# Fitting a nanobody to a DUF3240 protein

A tryptophan on a loop is the landmark of this site on the DUF3240 domain-containing protein from a Spirochaetaceae bacterium. The site also takes in helical residues, many of them charged. All structures and binding effects described here are predictions, and nothing has been measured.

Target: MDVTRTEIIANRALEEDIIERLREHGVPPLYTKVPAVHGAGSSGERHGDHVWPEENVLFLFYTDGAVARTIVDVVRSIKRQYPDTGVKLYQYQVDAIVL

Starting nanobody: QVQLVESGGGLVQAGGSLRLSCAASGRTVRIYAMGWFRQAQGKEREFVATIYRSDGTTYYTNSVKGRFTISRDDATNTVYLQMNSLKPEDTAIYYCAAKVLSPRTENSPANIKVYWGQGTQVTVSS

The predicted pose of the binder on its target:
């Protein structure tokens, strides 16, 4: 069976929208989530000293190609709705090893 | 629009405990994180603790770790701060805060907004 790994790196503000919309589009809730993901890259502006720590979340999906395409379409729609909130998506093929 | 109402502040002796509550209302938008900040007289407001709605993950500033516990009740949309082993240095106004992702409208872009409560005074006497 062909397996696609989909990685979504998103601001935690989008976390629940991603899960809910994927569920609504029939994507099985079989993923691994890694909270507390921090990247170097962009320094957001601080306003005063009251800084709420910024945090990303990483989702890992292992699915067939059809489900993987559905995930892409859902994340694209989220990105269009929230264009200034960070989300990135990467995909590649993997071998599922039967143990 | 989100309104936040804190309660539970007061005067306590060093070593004592207090429990702060913050009730959020105005459920037209999703609150994805809630937290507590504090501001001592003559100082800038500082982060104390946060809790994320999705999985209950918590974070604390170093000076309160092991003494303060943030928790929430999703049914009532209320967040709590249990403050144990209080020190005079914990004296401050404590503010509840909520992070919201507001969707795009015709008149504004989608963005992350932070709503603040009015604050509640905590005074720790030696």
């Amino acid at each position: 069976m062909d397996v696609t790994r989909t990685e979504i790196i998103a601001n935690r503000a989008l976390e629940e929208d991603i899960i809910e919309r994927l569920r609504e589009h029939g994507v099985p809730p079989l993923y691994t989530k890694v909270p507390a993901v921090h990247g170097a890259g962009s320094s957001g502006e601080r306003h005063g000293d009251h800084v709420w720590p910024e945090e990303n979340v990483l989702f890992l999906f292992y699915t067939d190609g059809a489900v993987a395409r559905t995930i892409v379409d859902v994340v694209r729609s989220i990105k269009r709705q929230y264009p200034d909130t960070g989300v990135k998506l990467y995909q590649y093929q993997v071998d599922a090893i039967v143990l | 629009q989100v309104q936040l109402v804190e309660s539970g502040g007061g005067l306590v002796q060093a070593g004592g405990s207090l429990r702060l509550s913050c009730a959020a209302s105005g459920r037209t938008v999703r609150i994805y994180a809630m937290g507590w900040f504090r501001q001592a007289q003559g100082k800038e407001r500082e982060f104390v603790a946060t809790i994320y709605r999705s999985d209950g993950t918590t974070y604390y500033t170093n000076s309160v770790k092991g003494r303060f516990t943030i928790s929430r009740d999703d049914a009532t949309n209320t967040v709590y701060l249990q403050m144990n082993s209080l020190k005079p240095e914990d004296t401050a106004i404590y503010y509840c805060a909520a992070k919201v992702l507001s969707p795009r409208t015709e008149n504004s872009p989608a963005n992350i907004k932070v709503y603040w409560g009015q604050g509640t005074q905590v005074t720790v006497s030696s």

Numbering runs sequentially along each chain, without an antibody convention. At the start, binder F37, T50, A97, K99 and V114 gather around target W52. The binder's CDR2 loop meets target R12, E15, E16, K33 and E55, CDR1 touches target R12, A13, E16 and D17, and CDR3 reaches target Y82. Every change is made in the binder, on the running best, which is initially this design.

## 1. V100T

What does V100T, adding a hydroxyl in CDR3, do? Computed binding stays about the same. Neither valine nor the similarly shaped threonine keeps a contact with the target. Binder S54 loses a backbone hydrogen bond with target E16, at no evident cost. The starting design remains the running best.

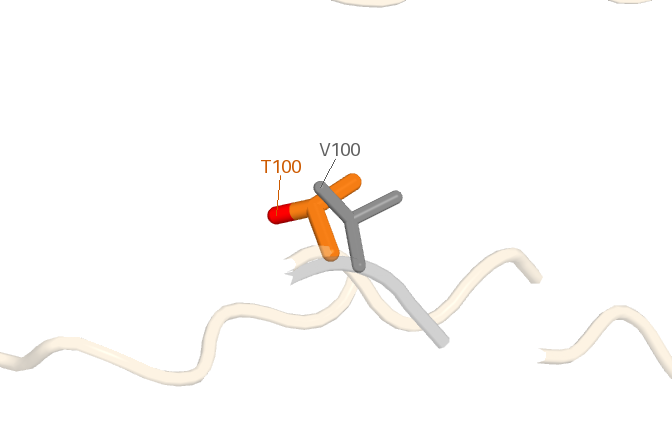
V100T, with the old side chain gray and the new one orange; target residues, blue in close-ups, are too distant to appear here. Each close-up shows one of several predicted models, with close polar atoms joined by dashes; the description keeps to bonds found in a majority of the models.

## 2. A98G

How does the design respond when A98G removes a methyl group from CDR3? Computed binding goes up, and A98G is carried forward. The contacts do not explain why: both residues only graze target W52, while binder S54 loses its backbone hydrogen bond with target E16 and binder L101 leaves target L14.

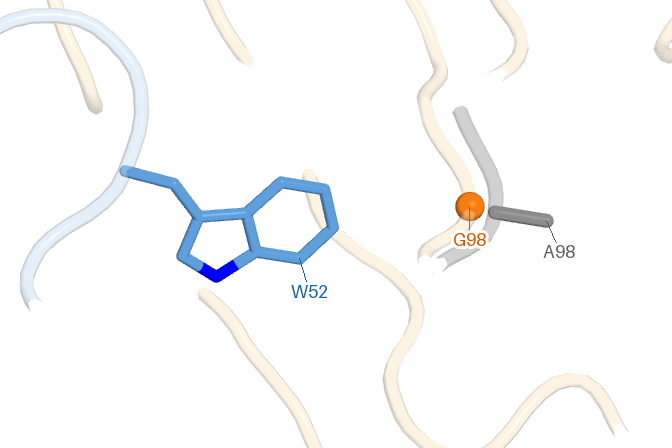
A98G beside target W52.

## 3. Y32F/R53V/R104G/N107S

What follows from Y32F/R53V/R104G/N107S? The set lowers computed binding and is dropped. In CDR1, F32 keeps target A13 but loses R12. In CDR2, valine cannot form the salt bridge that R53 makes with target E16. In CDR3, G104 gives up a hydrogen bond to the backbone of target Q81, and position 107 has no lasting contact either way. The lost polar interactions are a plausible cause, though none is isolated.

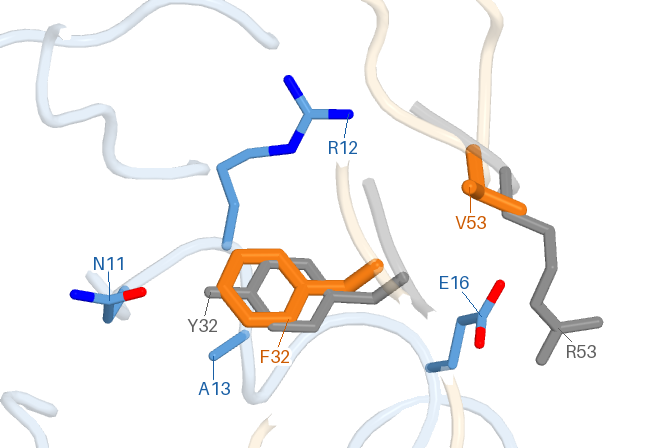
Y32F and R53V with target N11, R12, A13 and E16.

## 4. K99R/L101V

Do the conservative CDR3 changes K99R/L101V make a difference? Computed binding holds roughly level, so they are not kept. Binder R99 still rests against target W52 and adds a salt bridge to target E54. Binder V101 touches target A13 as well as Y82, the leucine's partner. Extra contacts need not mean stronger predicted binding.

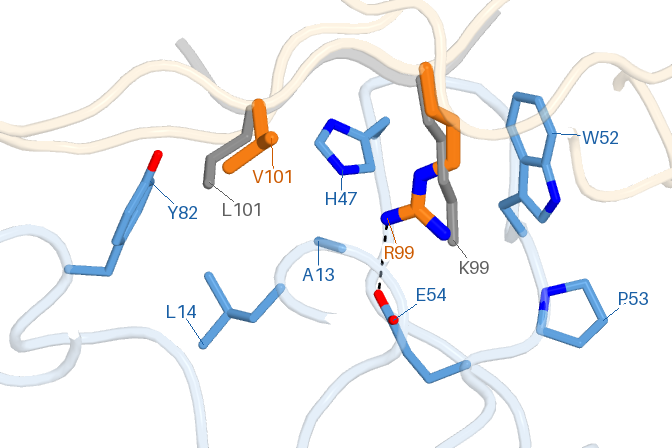
K99R and L101V with target residues including A13, W52, E54 and Y82.

## 5. A33L/S102I

What comes of the larger hydrophobic side chains in A33L/S102I? Computed binding goes down, and the running best stands. In CDR1, L33 presses against target W52, which alanine only brushes, but binder T50 loses its hydrogen bond to that tryptophan and binder V114 loses its packing there. Position 102 in CDR3 skims target Y82 before and after. Leucine may crowd an already filled pocket, although it is not tested alone.

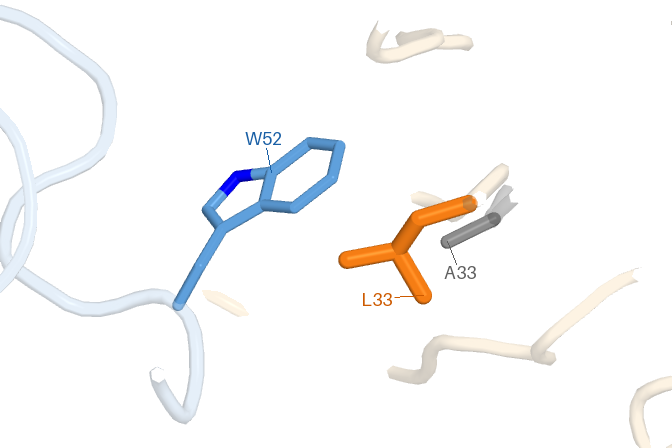
A33L next to target W52.

## 6. Y52K

What happens when Y52K trades a CDR2 ring for a charged chain? Computed binding falls sharply, and the tyrosine stays. Binder Y52 lies against target R12 and E55, whereas lysine makes only glancing contact with target W52, P53 and E55. Binder D55 also loses its salt bridge to target K33. A broad ring seems to fit here in a way that a flexible cation cannot, even beside a glutamate.

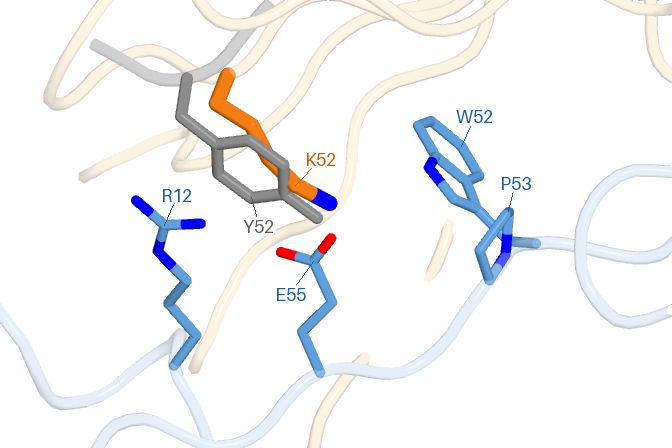
Y52K among target R12, W52, P53 and E55.

## 7. R53I/T57S/G98A/K99R

How does R53I/T57S/G98A/K99R fare? It takes computed binding down and is set aside. Binder R99 gains salt bridges to target E45 and E54, and S57 in CDR2 preserves the hydrogen bond to target R12. However, binder I53 loses the salt bridge to target E16, and G98A undoes the change from trial 2. Either could account for the decline.

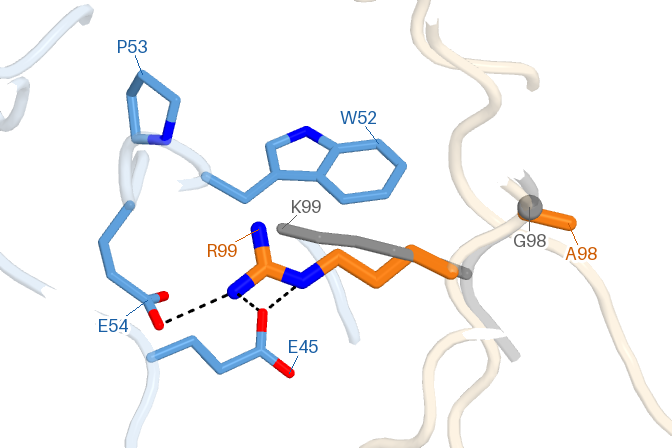
K99R and G98A with target E45, W52, P53 and E54.

## 8. T50F

What is the effect of placing an aromatic ring in CDR2 with T50F? Computed binding goes down, so threonine is retained. Binder T50 both touches target W52 and hydrogen-bonds to it. Phenylalanine contacts target W52 and P53 but cannot make that bond, which suggests that a small polar residue suits this spot better than added bulk.

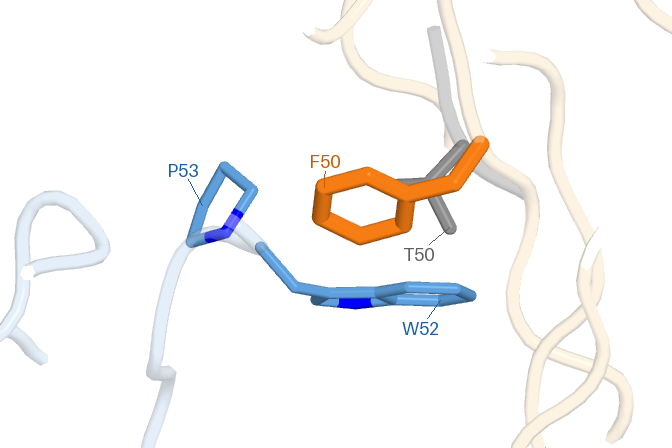
T50F with target W52 and P53.

## 9. Y32H/D55E/L101D/P109F

Where does Y32H/D55E/L101D/P109F lead? Computed binding drops steeply, and the set is discarded. In the running best, binder Y32 meets target R12 and A13, binder D55 pairs with target R12 and K33, binder L101 touches target Y82, and binder P109 grazes target D84. The variant cannot be placed reliably on the target, so its contacts are unknown and no single change can be blamed.

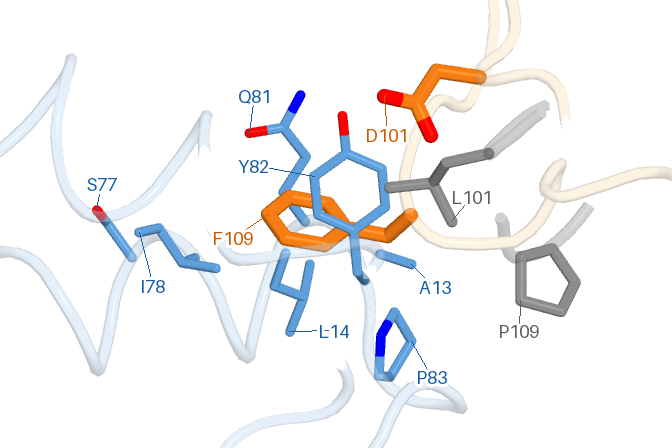
P109F and L101D, with the variant laid onto the earlier pose, near target residues including A13, Q81, Y82 and P83.

## 10. G56S/K99R/V100T/L101V

What does the combination G56S/K99R/V100T/L101V give? Computed binding rises, making this the running best. As in trial 4, binder R99 adds a salt bridge to target E54, binder V101 adds contact with target A13, and the backbones of binder R104 and target Q81 form a hydrogen bond. Binder positions 56 and 100 have no persistent target contact before or after. Since K99R/L101V and V100T are each neutral in earlier trials, the gain may come from G56S or from the combination; the contacts do not say which.

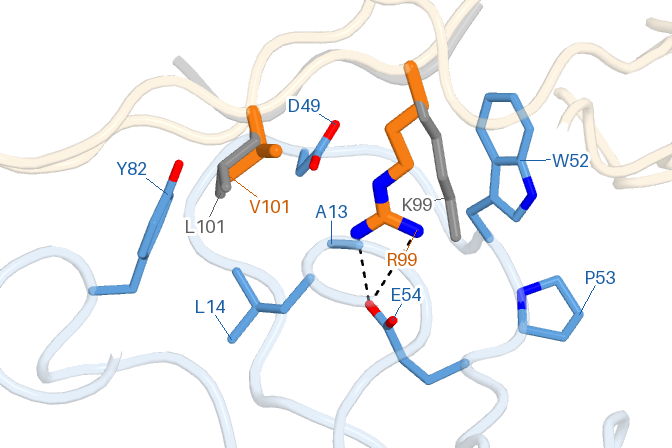
K99R and L101V amid target residues including A13, D49, W52, E54 and Y82.

## 11. R30P/Y52F/T57R/R104L

How does R30P/Y52F/T57R/R104L compare? Computed binding is far lower, and none of the set is kept. In CDR1, P30 loses arginine's salt bridge to target E16. Binder R57 replaces a hydrogen bond to target R12 with a nearby positive charge, and binder L104 loses a hydrogen bond to the backbone of target R80. Binder F52 still lies against target R12 and E55, so repulsion and lost polar contacts look the likelier causes, though they cannot be separated.

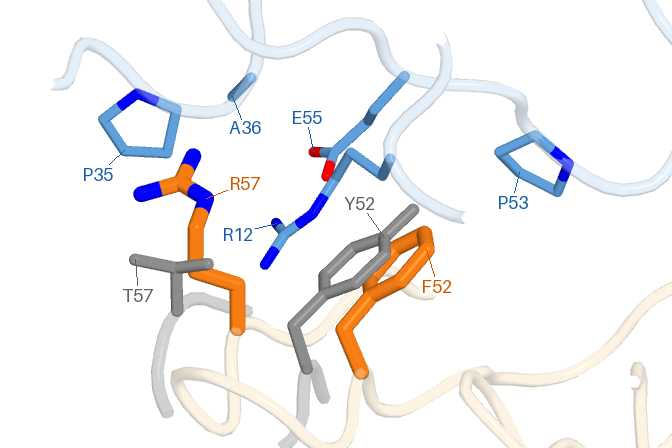
T57R and Y52F with target R12, P35, A36, P53 and E55.

## 12. S54D/R104L

What results from S54D/R104L? The pair sends computed binding down sharply and is rejected. Binder S54 hydrogen-bonds to target R12 and E15. Aspartate forms a salt bridge with that arginine but brings negative charge close to target E15 and E16, where repulsion may outweigh the gain. Binder L104 again loses the bond to the backbone of target R80 and may share the cost.

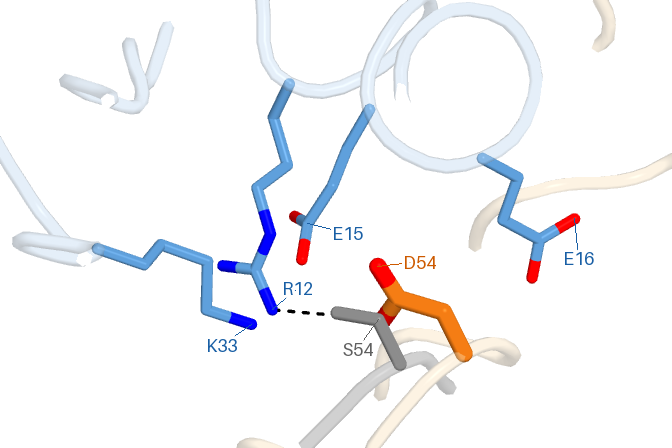
S54D with target R12, E15, E16 and K33.

## 13. Y32L/S102R

What do the changes Y32L/S102R do together? There is a large fall in computed binding, so the running best is unchanged. Binder L32 keeps target A13 but loses R12, as phenylalanine does in trial 3, and binder V101 slips off target A13. Binder R102, like serine, only brushes target Y82. Tyrosine may be particularly suited to lying along target R12, though an effect of S102R cannot be excluded.

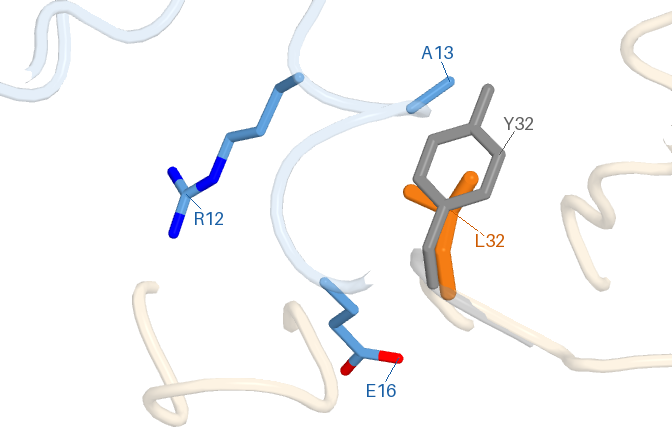
Y32L beside target R12, A13 and E16.

## 14. Y59R/N111E

What happens when Y59R/N111E introduces opposite charges? Computed binding goes up, and both changes are carried forward. In CDR2, Y59 rests on target P53. Arginine keeps that contact, lies against target H38, and hydrogen-bonds to the histidine and to the backbone of target S42 and E54. Its reach and hydrogen-bond donors plausibly explain the gain. Position 111 in CDR3 holds no target contact in either form, but an indirect contribution remains possible.

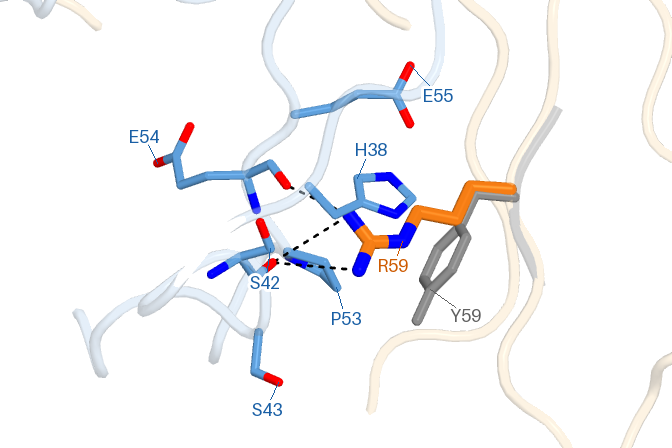
Y59R with target residues including H38, S42, P53 and E54.

## 15. I31T

Does making CDR1 more polar with I31T matter? Computed binding is essentially unchanged, and the change is not adopted. Neither side chain engages the target consistently. Packing is lost between binder R30 and target E16, and between binder P103 and target Q81, without apparent penalty.

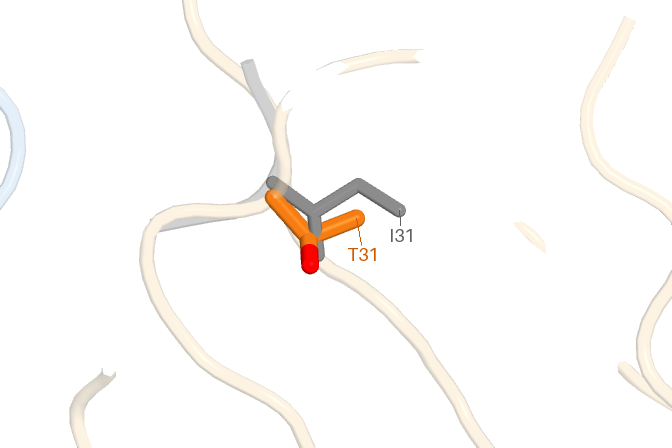
I31T, with no target residue near enough to be drawn.

## 16. R53K/P103S

How does the design take R53K/P103S? Computed binding declines, so the pair is left behind. Binder K53 keeps the positive charge yet loses the salt bridge to target E16. In CDR3, S103 gives up proline's packing against target Q81 and Y82, and neighbouring binder R104 loses its hydrogen bonds to the backbone of target R80 and Q81. Lysine's shorter reach, a looser loop, or both may be responsible.

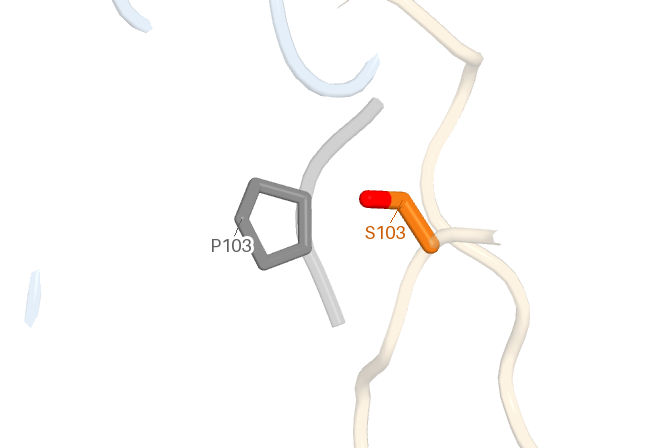
P103S, with the old binder laid onto the new pose and no target residue close enough to show.

## 17. P103A/I112V

What does trimming CDR3 side chains with P103A/I112V do? It leaves computed binding about level, and the running best stays. Binder A103 keeps target Y82 while losing Q81, and position 112 touches the target only lightly either way. Proline therefore appears dispensable at binder position 103; keeping contact with target Y82, which serine loses in trial 16, may matter more.

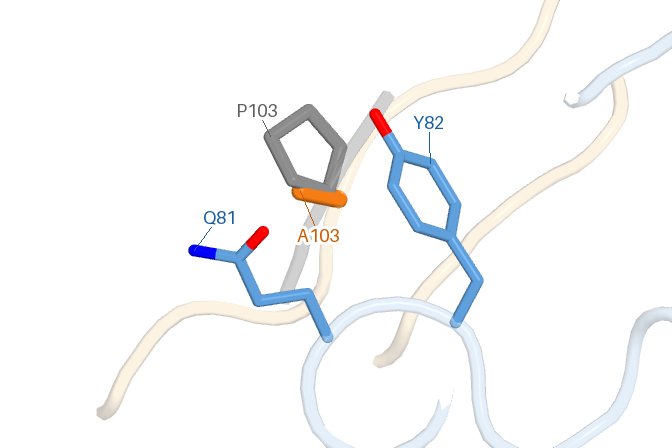
P103A with target Q81 and Y82.

## 18. Y52G

What if Y52G removes a CDR2 side chain altogether? Computed binding goes far down, and the change is discarded. The tyrosine's packing against target R12 and E55 disappears, glycine merely grazes target P53, and the nanobody adopts a different pose. Together with Y52K, this suggests that the ring helps seat the binder.

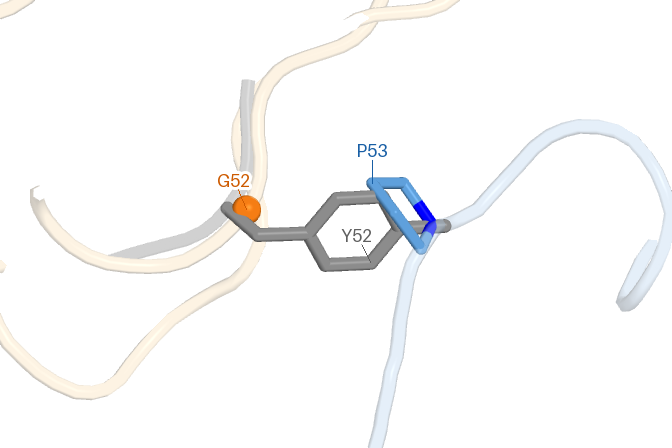
Y52G near target P53, with the old binder laid onto the new pose.

## What this target wants from a binder

The overall best design comes from trial 14 and carries G56S/Y59R/A98G/K99R/V100T/L101V/N111E. Its computed binding is far above that of the start, and its interface is predicted with confidence.

Final nanobody: QVQLVESGGGLVQAGGSLRLSCAASGRTVRIYAMGWFRQAQGKEREFVATIYRSDSTTRYTNSVKGRFTISRDDATNTVYLQMNSLKPEDTAIYYCAGRTVSPRTENSPAEIKVYWGQGTQVTVSS

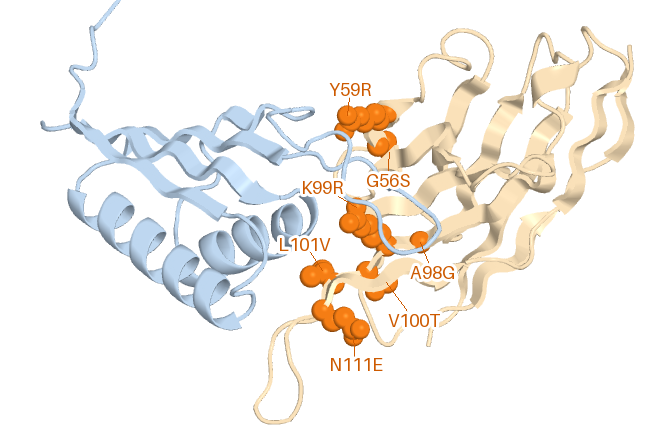
The whole final complex, with the target pale blue, the binder pale orange and side chains that differ from the start as orange spheres.

Around target R12, the predictions favor an aromatic ring at binder position 52, the clearest lesson from single changes. Combined changes also point to binder Y32, small neutral hydrogen-bonding residues at 54 and 57, and arginine at 53 facing target E16.

Around target W52, they favor a small polar residue at binder position 50 and, for reasons the contacts leave open, glycine at 98. Binder arginines at 59 and 99 reach target H38 and E54 respectively, though each is adopted alongside other changes. At target R80 to Y82, the preferred designs offer compact nonpolar side chains at binder positions 101 and 103 and hydrogen bonds from binder R104.

The predictions argue against removing the ring at binder position 52 or adding bulk at 50. Less certainly, they also disfavor bulk at binder position 33, a positive charge at 57 beside target R12, and a negative charge at 54 beside target E15 and E16.